Mutating an antibody against pyrroline-5-carboxylate reductase

A lone tryptophan marks this site on pyrroline-5-carboxylate reductase from Rhodobacterales. Around it lie helices and a short loop, with an acidic stretch and several arginines. The sequence used may be just one domain of the enzyme.

Target: MTLVADDLAQQALEIWEVTRDDDIFDQVTKIIGTSSQTLEEAFKTAVRVRRAEKRAREMLAEEKAKLGKG

Starting antibody Fv: VH: EVQLVESGGGLVQPGGSLRLSCAASGFPFSDYSIHWVRQAPGKGLEWVGWIMALLDETNYADSVKGRFTISADTSKNTAYLQMNSLRAEDTAVYYCARKGGRDEDSGKSITQLLYWGQGTLVTVSS VL: DIQMTQSPSSLSASVGDRVTITCRASQDIRNFFAWYQQKPGKAPKLLIYSATNLLSGVPSRFSGSGSGTDFTLTISSLQPEDFATYYCQQHYSDPYTFGQGTKVEIK

In silico complex, binder last:
């Protein structure tokens, strides 16, 4: 369940970051939500977690760059 | 079917605060970014910022960073624009808008602002 | 930030004329580009998405072309209801930016 949700989230975000197409998330949730509310909620959580991770990694990369300057 | 309705505009003094609402219906609110765009009288369009509840993310134009905050209440399908430290330059009609989904005829993805509210006027004046 | 420069700022044309409006981006924005029409007192309406795609319900006299940095909106035979201001817009990167607008006046 969690691994499937995370894989779907990764793929949806990869598409979204290139296309800027918000509709990808609705398309996924419509497909999986018909059969499994639990998988739908896991997917939404995985999307949020992956975006938070990306923001944290970007912040850490910026802090590392400051160390190189001095 | 997709509808966005702005409310909360009015007259406010410089330095004051005002909260605008964007009530949404006809779509899964958290899955789409909601954008605020403003237009000063007789002027062009200026993007203000966006929120996407699914991602728990916002972003803002430099002209409003630190003064404006975009938030959402998903239980009410409503986005908010909290405007603080208002200036005369903030006088505008404020629109909320949502990106499109799929083109009805072609099935192609629409990533541009397709659905707009009718706007609410904010006047910042003494 | 990406600047969007429209030309002309305004124009006046007769019904039936071919009208061309151009928009230049300050950097390559691929096809993350739109044309909007706005009539007085109304919200903007999307006309052309992804630079070249005509939105369902928009009259076929409107067309868009270009990619990268140079974009064109064409109205093949201007009609009285086409009196409006037209805006280009990029969403390649935040902040989204609009051109300054082109006001089209009939007669």
């Amino acid at each position: 369940m969690t691994l499937v949700a995370d894989d779907l989230a990764q793929q949806a975000l990869e598409i979204w970051e290139v296309t800027r197409d918000d509709d990808i998330f609705d398309q996924v949730t419509k497909i999986i939500g018909t059969s499994s509310q639990t998988l739908e909620e896991a997917f939404k959580t995985a999307v949020r977690v992956r975006r938070a991770e990306k923001r944290a990694r970007e912040m850490l990369a910026e802090e590392k760059a400051k160390l190189g300057k001095g | 079917e997709v509808q966005l309705v702005e409310s909360g505009g009015g007259l406010v003094q410089p330095g004051g605060s005002l909260r605008l609402s964007c009530a949404a219906s006809g779509f899964p609110f958290s899955d789409y970014s909601i954008h605020w765009v403003r237009q000063a009288p007789g002027k062009g369009l200026e993007w203000v910022g966006w929120i996407m509840a699914l991602l728990d993310e916002t972003n803002y134009a430099d002209s409003v960073k630190g003064r404006f905050t975009i938030s959402a209440d998903t239980s009410k399908n409503t986005a908010y624009l909290q405007m603080n430290s208002l200036r005369a330059e903030d006088t505008a009609v404020y629109y909320c808008a949502r990106k499109g989904g799929r083109d009805e005829d072609s099935g192609k993805s629409i990533t541009q602002l397709l659905y707009w509210g009718q706007g609410t006027l904010v006047t910042v004046s003494s | 930030d990406i600047q969007m420069t429209q030309s002309p700022s305004s124009l006046s044309a007769s019904v039936g004329d071919r009208v061309t409006i151009t928009c230049r981006a300050s950097q390559d924005i691929r096809n993350f580009f739109a044309w909007y029409q706005q009539k007085p007192g109304k919200a903007p309406k999307l006309l052309i998405y992804s630079a070249t795609n005509l939105l369902s319900g928009v009259p076929s006299r409107f067309s868009g072309s270009g990619s990268g940095t140079d974009f064109t909106l064409t109205i093949s035979s201007l009609q009285p209801e086409d009196f409006a201001t037209y805006y280009c817009q990029q969403h390649y990167s935040d902040p989204y930016t609009f051109g300054q607008g082109t006001k089209v006046e009939i007669k």

All structures and outcomes here were computed, with each predicted complex judged at its interface, and none was measured. Numbering runs sequentially along each chain rather than following an antibody scheme. Antibody residues are labelled VH or VL, and unlabelled residues belong to the target. Each mutant was built on and compared with the parent sequence, the best design up to that point.

1. VH L54I + G101D was predicted to destabilize the complex greatly. VH L54, in CDR-H2, had rested against F25, K44 and V47, whereas isoleucine touched T29 and made a backbone hydrogen bond to K44. In CDR-H3, VH G101 had grazed D23, and aspartate found no stable partner. The pose shifted, and VH Y32 lost D22 and D23. Either the altered branching or the added negative charge could have been responsible.

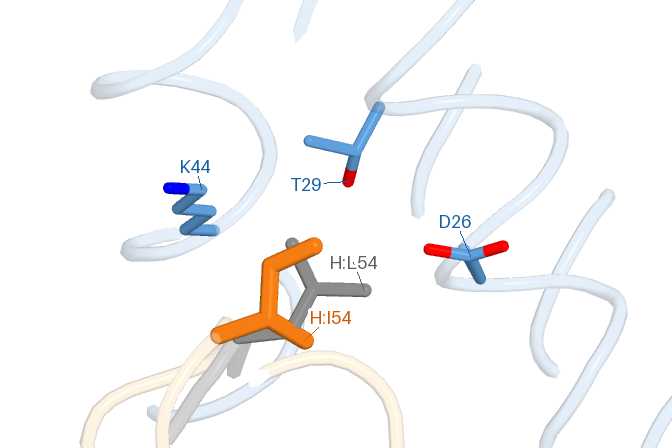
VH L54I near D26, T29 and K44, with the old binder laid onto the new pose; in close-ups the old side chain is gray, the new one orange and target residues blue. Dashes in these pictures mark polar contacts in a single prediction; the text goes by what most predictions agree on, which may be fewer bonds.

2. With VH D31S + M52F, predicted affinity increased. Serine kept the CDR-H1 contact with D26 while removing a like charge beside it. Phenylalanine in CDR-H2 retained methionine's contacts with D22 and F25 and also reached W16, and VH K99 settled against D22. Reduced repulsion and better aromatic packing were both plausible contributors. This mutant became the parent sequence.

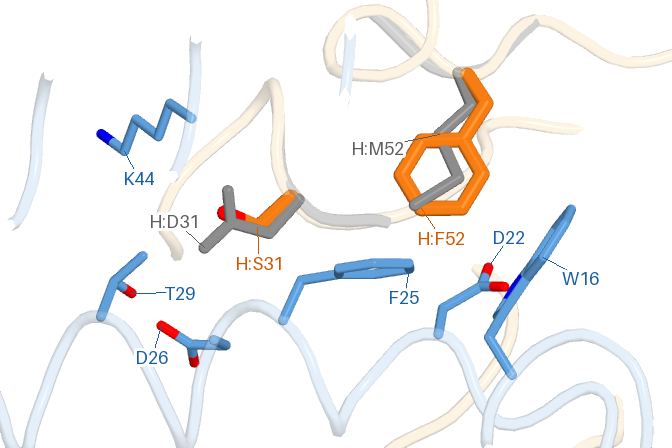
VH M52F + D31S with W16, D22, F25 and D26.

3. VH Y32N + R102D made predicted binding much weaker, and no reliable pose emerged. VH Y32 had hydrogen-bonded to D23 and D26, while VH R102 in CDR-H3 had formed salt bridges with D21 and D23. Shortening one side chain and reversing the other's charge probably left this acidic patch poorly matched.

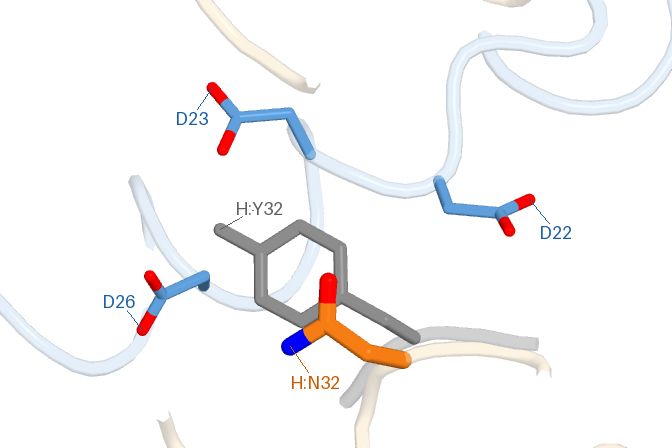
VH Y32N laid onto the earlier pose, beside D22, D23 and D26.

4. For VH D56N + E57W, predicted affinity fell sharply. In CDR-H2, VH D56 had paired with R48, and VH E57 with R51 and R55. The mutant could not be placed with confidence, perhaps because neither replacement offered these arginines a negative charge.

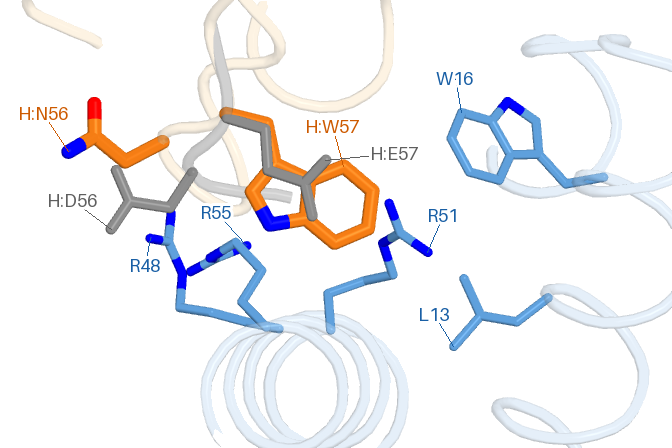
VH E57W + D56N laid onto the earlier pose, with W16, R48, R51 and R55.

5. VH A53T was predicted to stabilize the complex. Both alanine and threonine hydrogen-bonded to R48 through the CDR-H2 backbone, and VH K99 lost its contact with D22. These contacts did not explain the gain. The mutation was carried forward in the parent sequence.

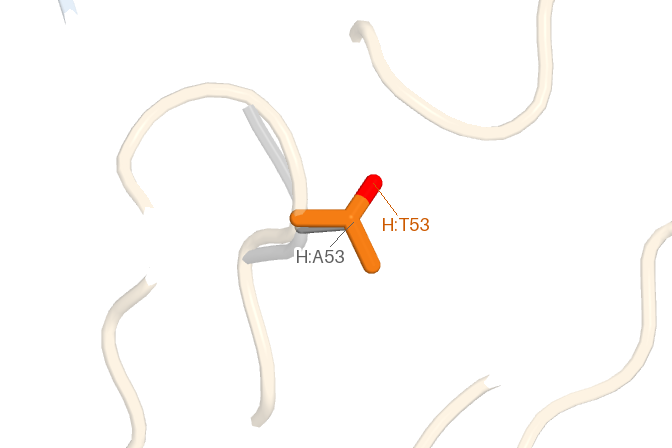
VH A53T, with no target residue close enough to be drawn.

6. Predicted binding was far weaker with VH F52R + L55R, and the pose was uncertain. Both original CDR-H2 side chains had leaned on W16, with VH F52 also touching D22 and F25, and VH L55 touching R51. Arginines would replace hydrophobic packing with positive charge near an already basic helix, a likely mismatch.

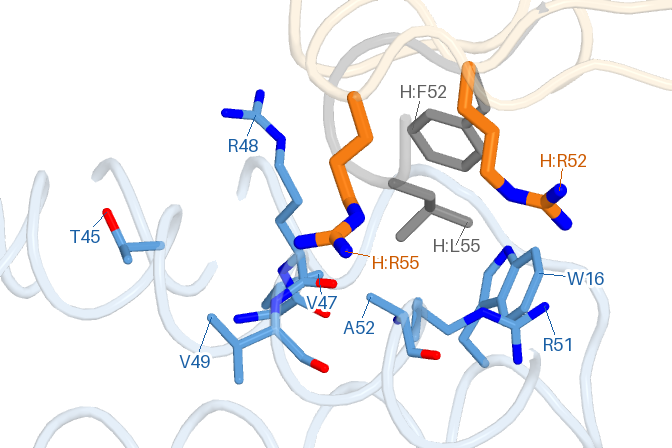
VH L55R + F52R laid onto the earlier pose, near W16, V47, R48 and R51.

7. VH T111D decreased predicted affinity. This CDR-H3 threonine had sat against R20 and D21 in the target's loop, but aspartate only brushed them and T19. No salt bridge to R20 formed, and repulsion from D21 may have kept the carboxylate away.

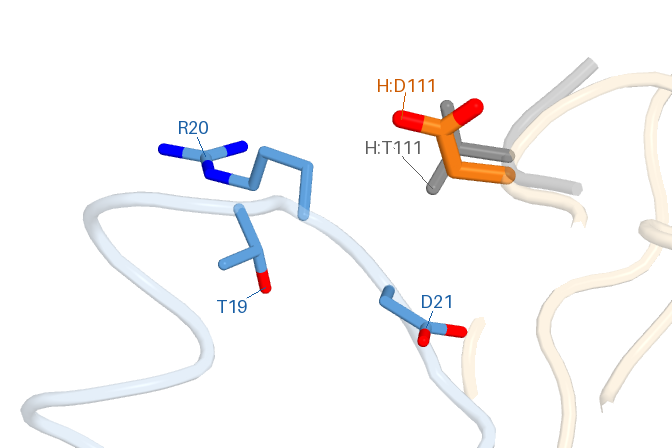
VH T111D beside T19, R20 and D21.

8. VH E57W, this time alone, was predicted to destabilize the complex severely. Tryptophan lay against W16, F25 and R51, and VH L55 also reached F25, but the salt bridges to R51 and R55 disappeared. The added hydrophobic contact apparently could not replace the charge pairing.

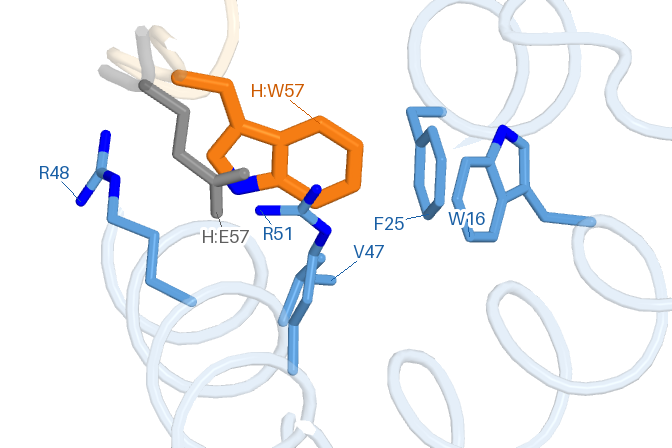
VH E57W among W16, F25 and R51, with the old binder laid onto the new pose.

9. VH S31L + S109R gave stronger predicted binding. Leucine kept the contact with D26 and extended to T29. In CDR-H3, arginine turned serine's hydrogen bond with D21 into a salt bridge and added a hydrogen bond to Q27, although VH E57 stopped packing against R51. The longer reach of either side chain may have helped. Both mutations entered the parent sequence.

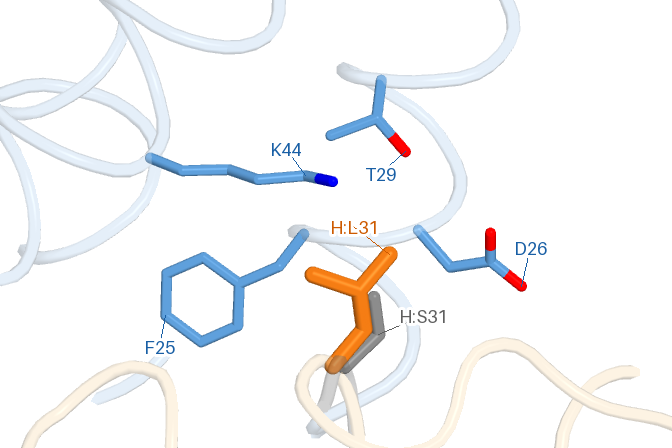
VH S31L with F25, D26, T29 and K44.

10. Predicted affinity dropped steeply for VH L55R + R109W, which yielded no trustworthy pose. The mutant gave up the leucine lying against W16 and R51 as well as the arginine that engaged D21 and Q27. Positive charge had in effect moved from an acidic neighborhood to a basic one, which probably suited neither.

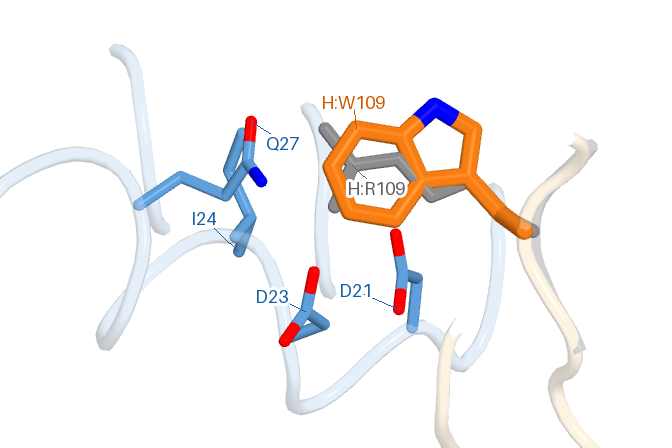
VH R109W laid onto the earlier pose, near D21, D23 and Q27.

11. VL Y92L left predicted binding about the same. The CDR-L3 tyrosine had made a backbone hydrogen bond to R20, while leucine had no lasting contact. VH T111 and VL F32 also lost their packing against R20, suggesting that these contacts contributed little. The parent sequence was retained.

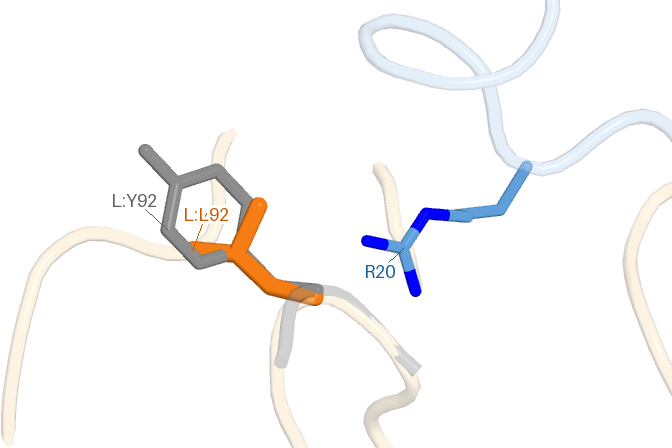
VL Y92L beside R20.

12. VH L31Y + R109K was predicted to weaken binding greatly. Tyrosine kept D26 and T29, reached K44 and hydrogen-bonded to E40, and VH R102 gained a salt bridge to D23. Lysine still touched D21 but lacked arginine's salt bridge and its bond to Q27. Arginine's longer, forked side chain may have mattered beyond its charge, though the tyrosine could also have been at fault.

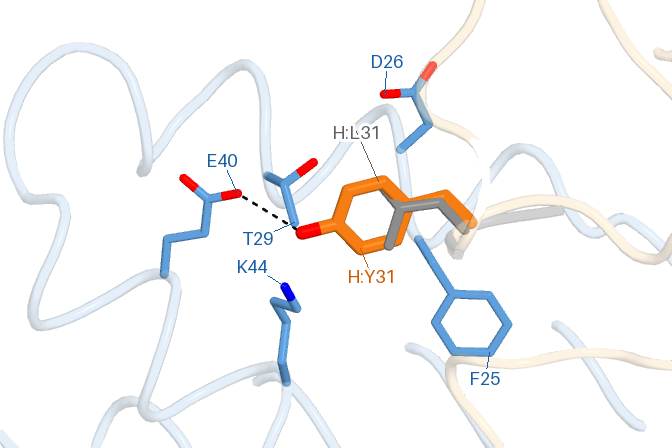
VH L31Y with D26, T29, E40 and K44.

13. With VH Y32R + R109H, predicted affinity decreased. The new arginine formed salt bridges with D23 and D26 but lost tyrosine's contact with D22. Histidine held D21 by a hydrogen bond instead of a salt bridge and missed Q27. VH P28 left D26, while VH E57 regained packing against R51. The new charge pairs seemingly did not cover the losses.

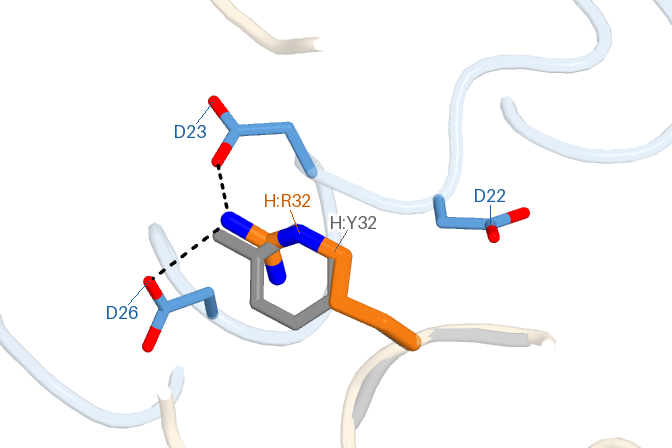
VH Y32R facing D22, D23 and D26.

14. VH P28R made no clear difference to predicted affinity and was not kept. The CDR-H1 proline had rested on D26. Arginine formed salt bridges with D26 and E40 and a hydrogen bond to T29, while VL F32 lost R20. The cost of taking charged groups out of water may have offset the new bonds.

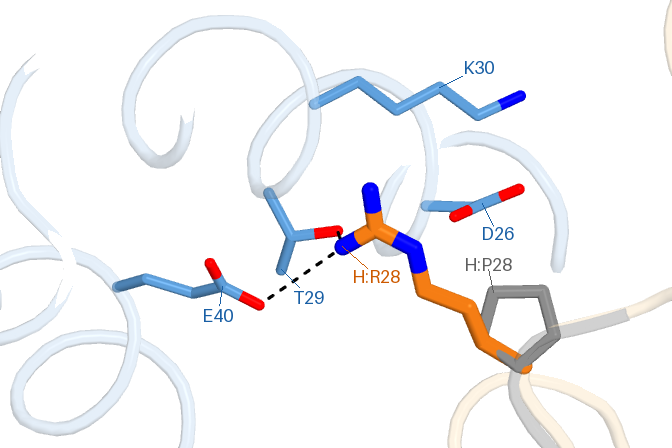
VH P28R with D26, T29 and E40.

15. VH L55Y + VL F32A was predicted to destabilize the complex substantially. Tyrosine preserved leucine's contacts and added F25 and V47. Elsewhere, VH L31 reached F25 and VH R102 paired with D23. However, VH T53 lost its bond to R48, and VH D56 its packing there. In CDR-L1, alanine gave up phenylalanine's contacts with T19 and R20. Crowding in CDR-H2, the missing VL ring, or both could account for the result.

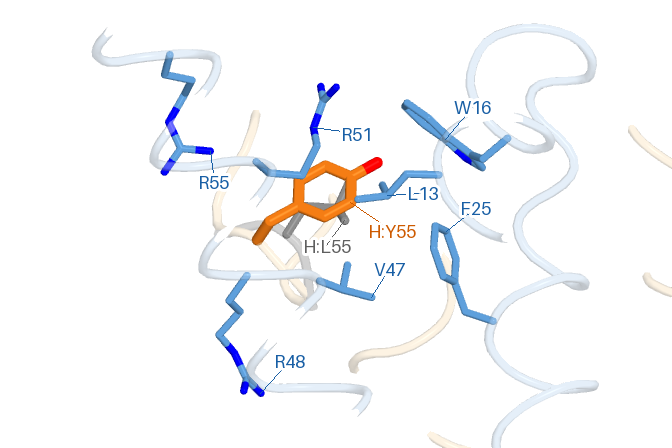
VH L55Y among W16, F25, V47, R48 and R51.

16. Predicted binding became much weaker with VH L54P + G101K, and no dependable pose was found. Proline removed the leucine that fitted against F25, K44 and V47, and lysine replaced the glycine near D23. Proline restricts the backbone and glycine allows unusual turns, so either mutation may have distorted its loop.

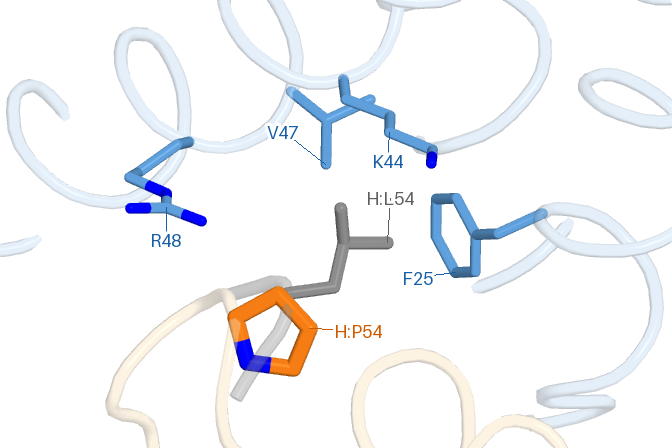
VH L54P laid onto the earlier pose, near F25, K44 and V47.

17. VH Y32Q + S33G lowered predicted affinity. Glutamine kept only the hydrogen bond to D23, losing tyrosine's packing and its bond to D26. Glycine retained the backbone bond to D22 but lacked serine's hydroxyl. VH P28 also left D26, although VH E57 regained packing against R51. CDR-H1 probably held the acidic patch more loosely.

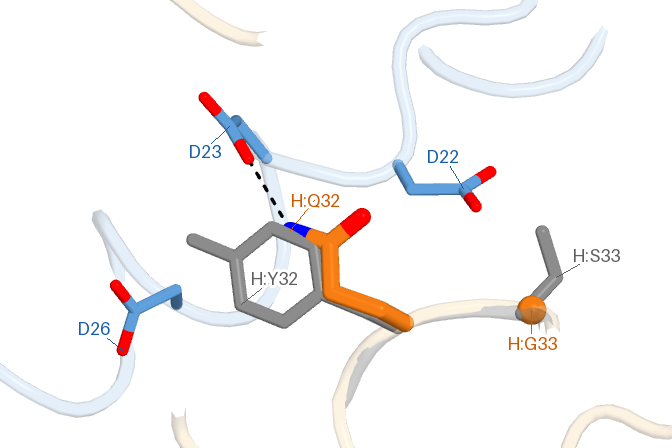
VH Y32Q + S33G beside D22, D23 and D26.

The best design overall was mutant 9, which differed from the start by VH D31L + M52F + A53T + S109R. Its predicted binding was far stronger than that of the starting antibody, and its interface was modelled with confidence.

Final design: VH: EVQLVESGGGLVQPGGSLRLSCAASGFPFSLYSIHWVRQAPGKGLEWVGWIFTLLDETNYADSVKGRFTISADTSKNTAYLQMNSLRAEDTAVYYCARKGGRDEDSGKRITQLLYWGQGTLVTVSS VL: DIQMTQSPSSLSASVGDRVTITCRASQDIRNFFAWYQQKPGKAPKLLIYSATNLLSGVPSRFSGSGSGTDFTLTISSLQPEDFATYYCQQHYSDPYTFGQGTKVEIK

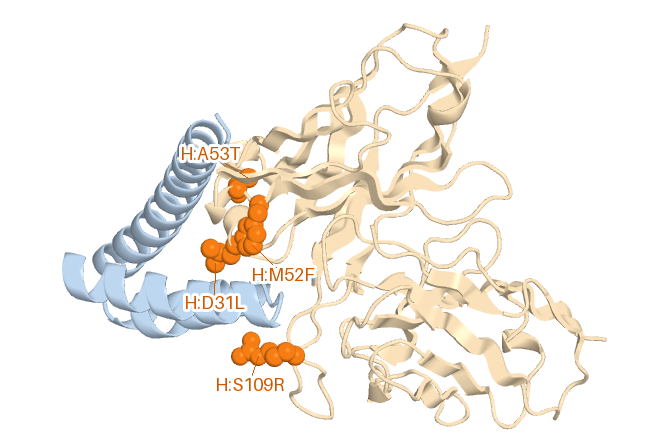
The final complex, with the target pale blue, the binder pale orange and side chains that differ from the start as orange spheres.

The predictions favor a binder that matches three parts of this target. For the acidic stretch from D21 to D26, they favor arginine at VH 109, tyrosine at VH 32, serine at VH 33 and an uncharged leucine at VH 31. For the hydrophobic patch of W16, F25 and V47, they favor phenylalanine at VH 52 and leucines at VH 54 and 55. For R48, R51 and R55, they favor carboxylates at VH 56 and 57. Most of these preferences came from paired mutations, so individual contributions remain uncertain. The glutamate at VH 57 was tested alone, as were the favorable threonines at VH 53 and 111.

The predictions argue against new acids near the acidic stretch, arginines near W16 and the basic helix, and trading the VH E57 salt bridges for aromatic bulk. VH 28 and VL 92 each tolerated a substitution, but extra contacts alone were no guarantee of stronger predicted binding.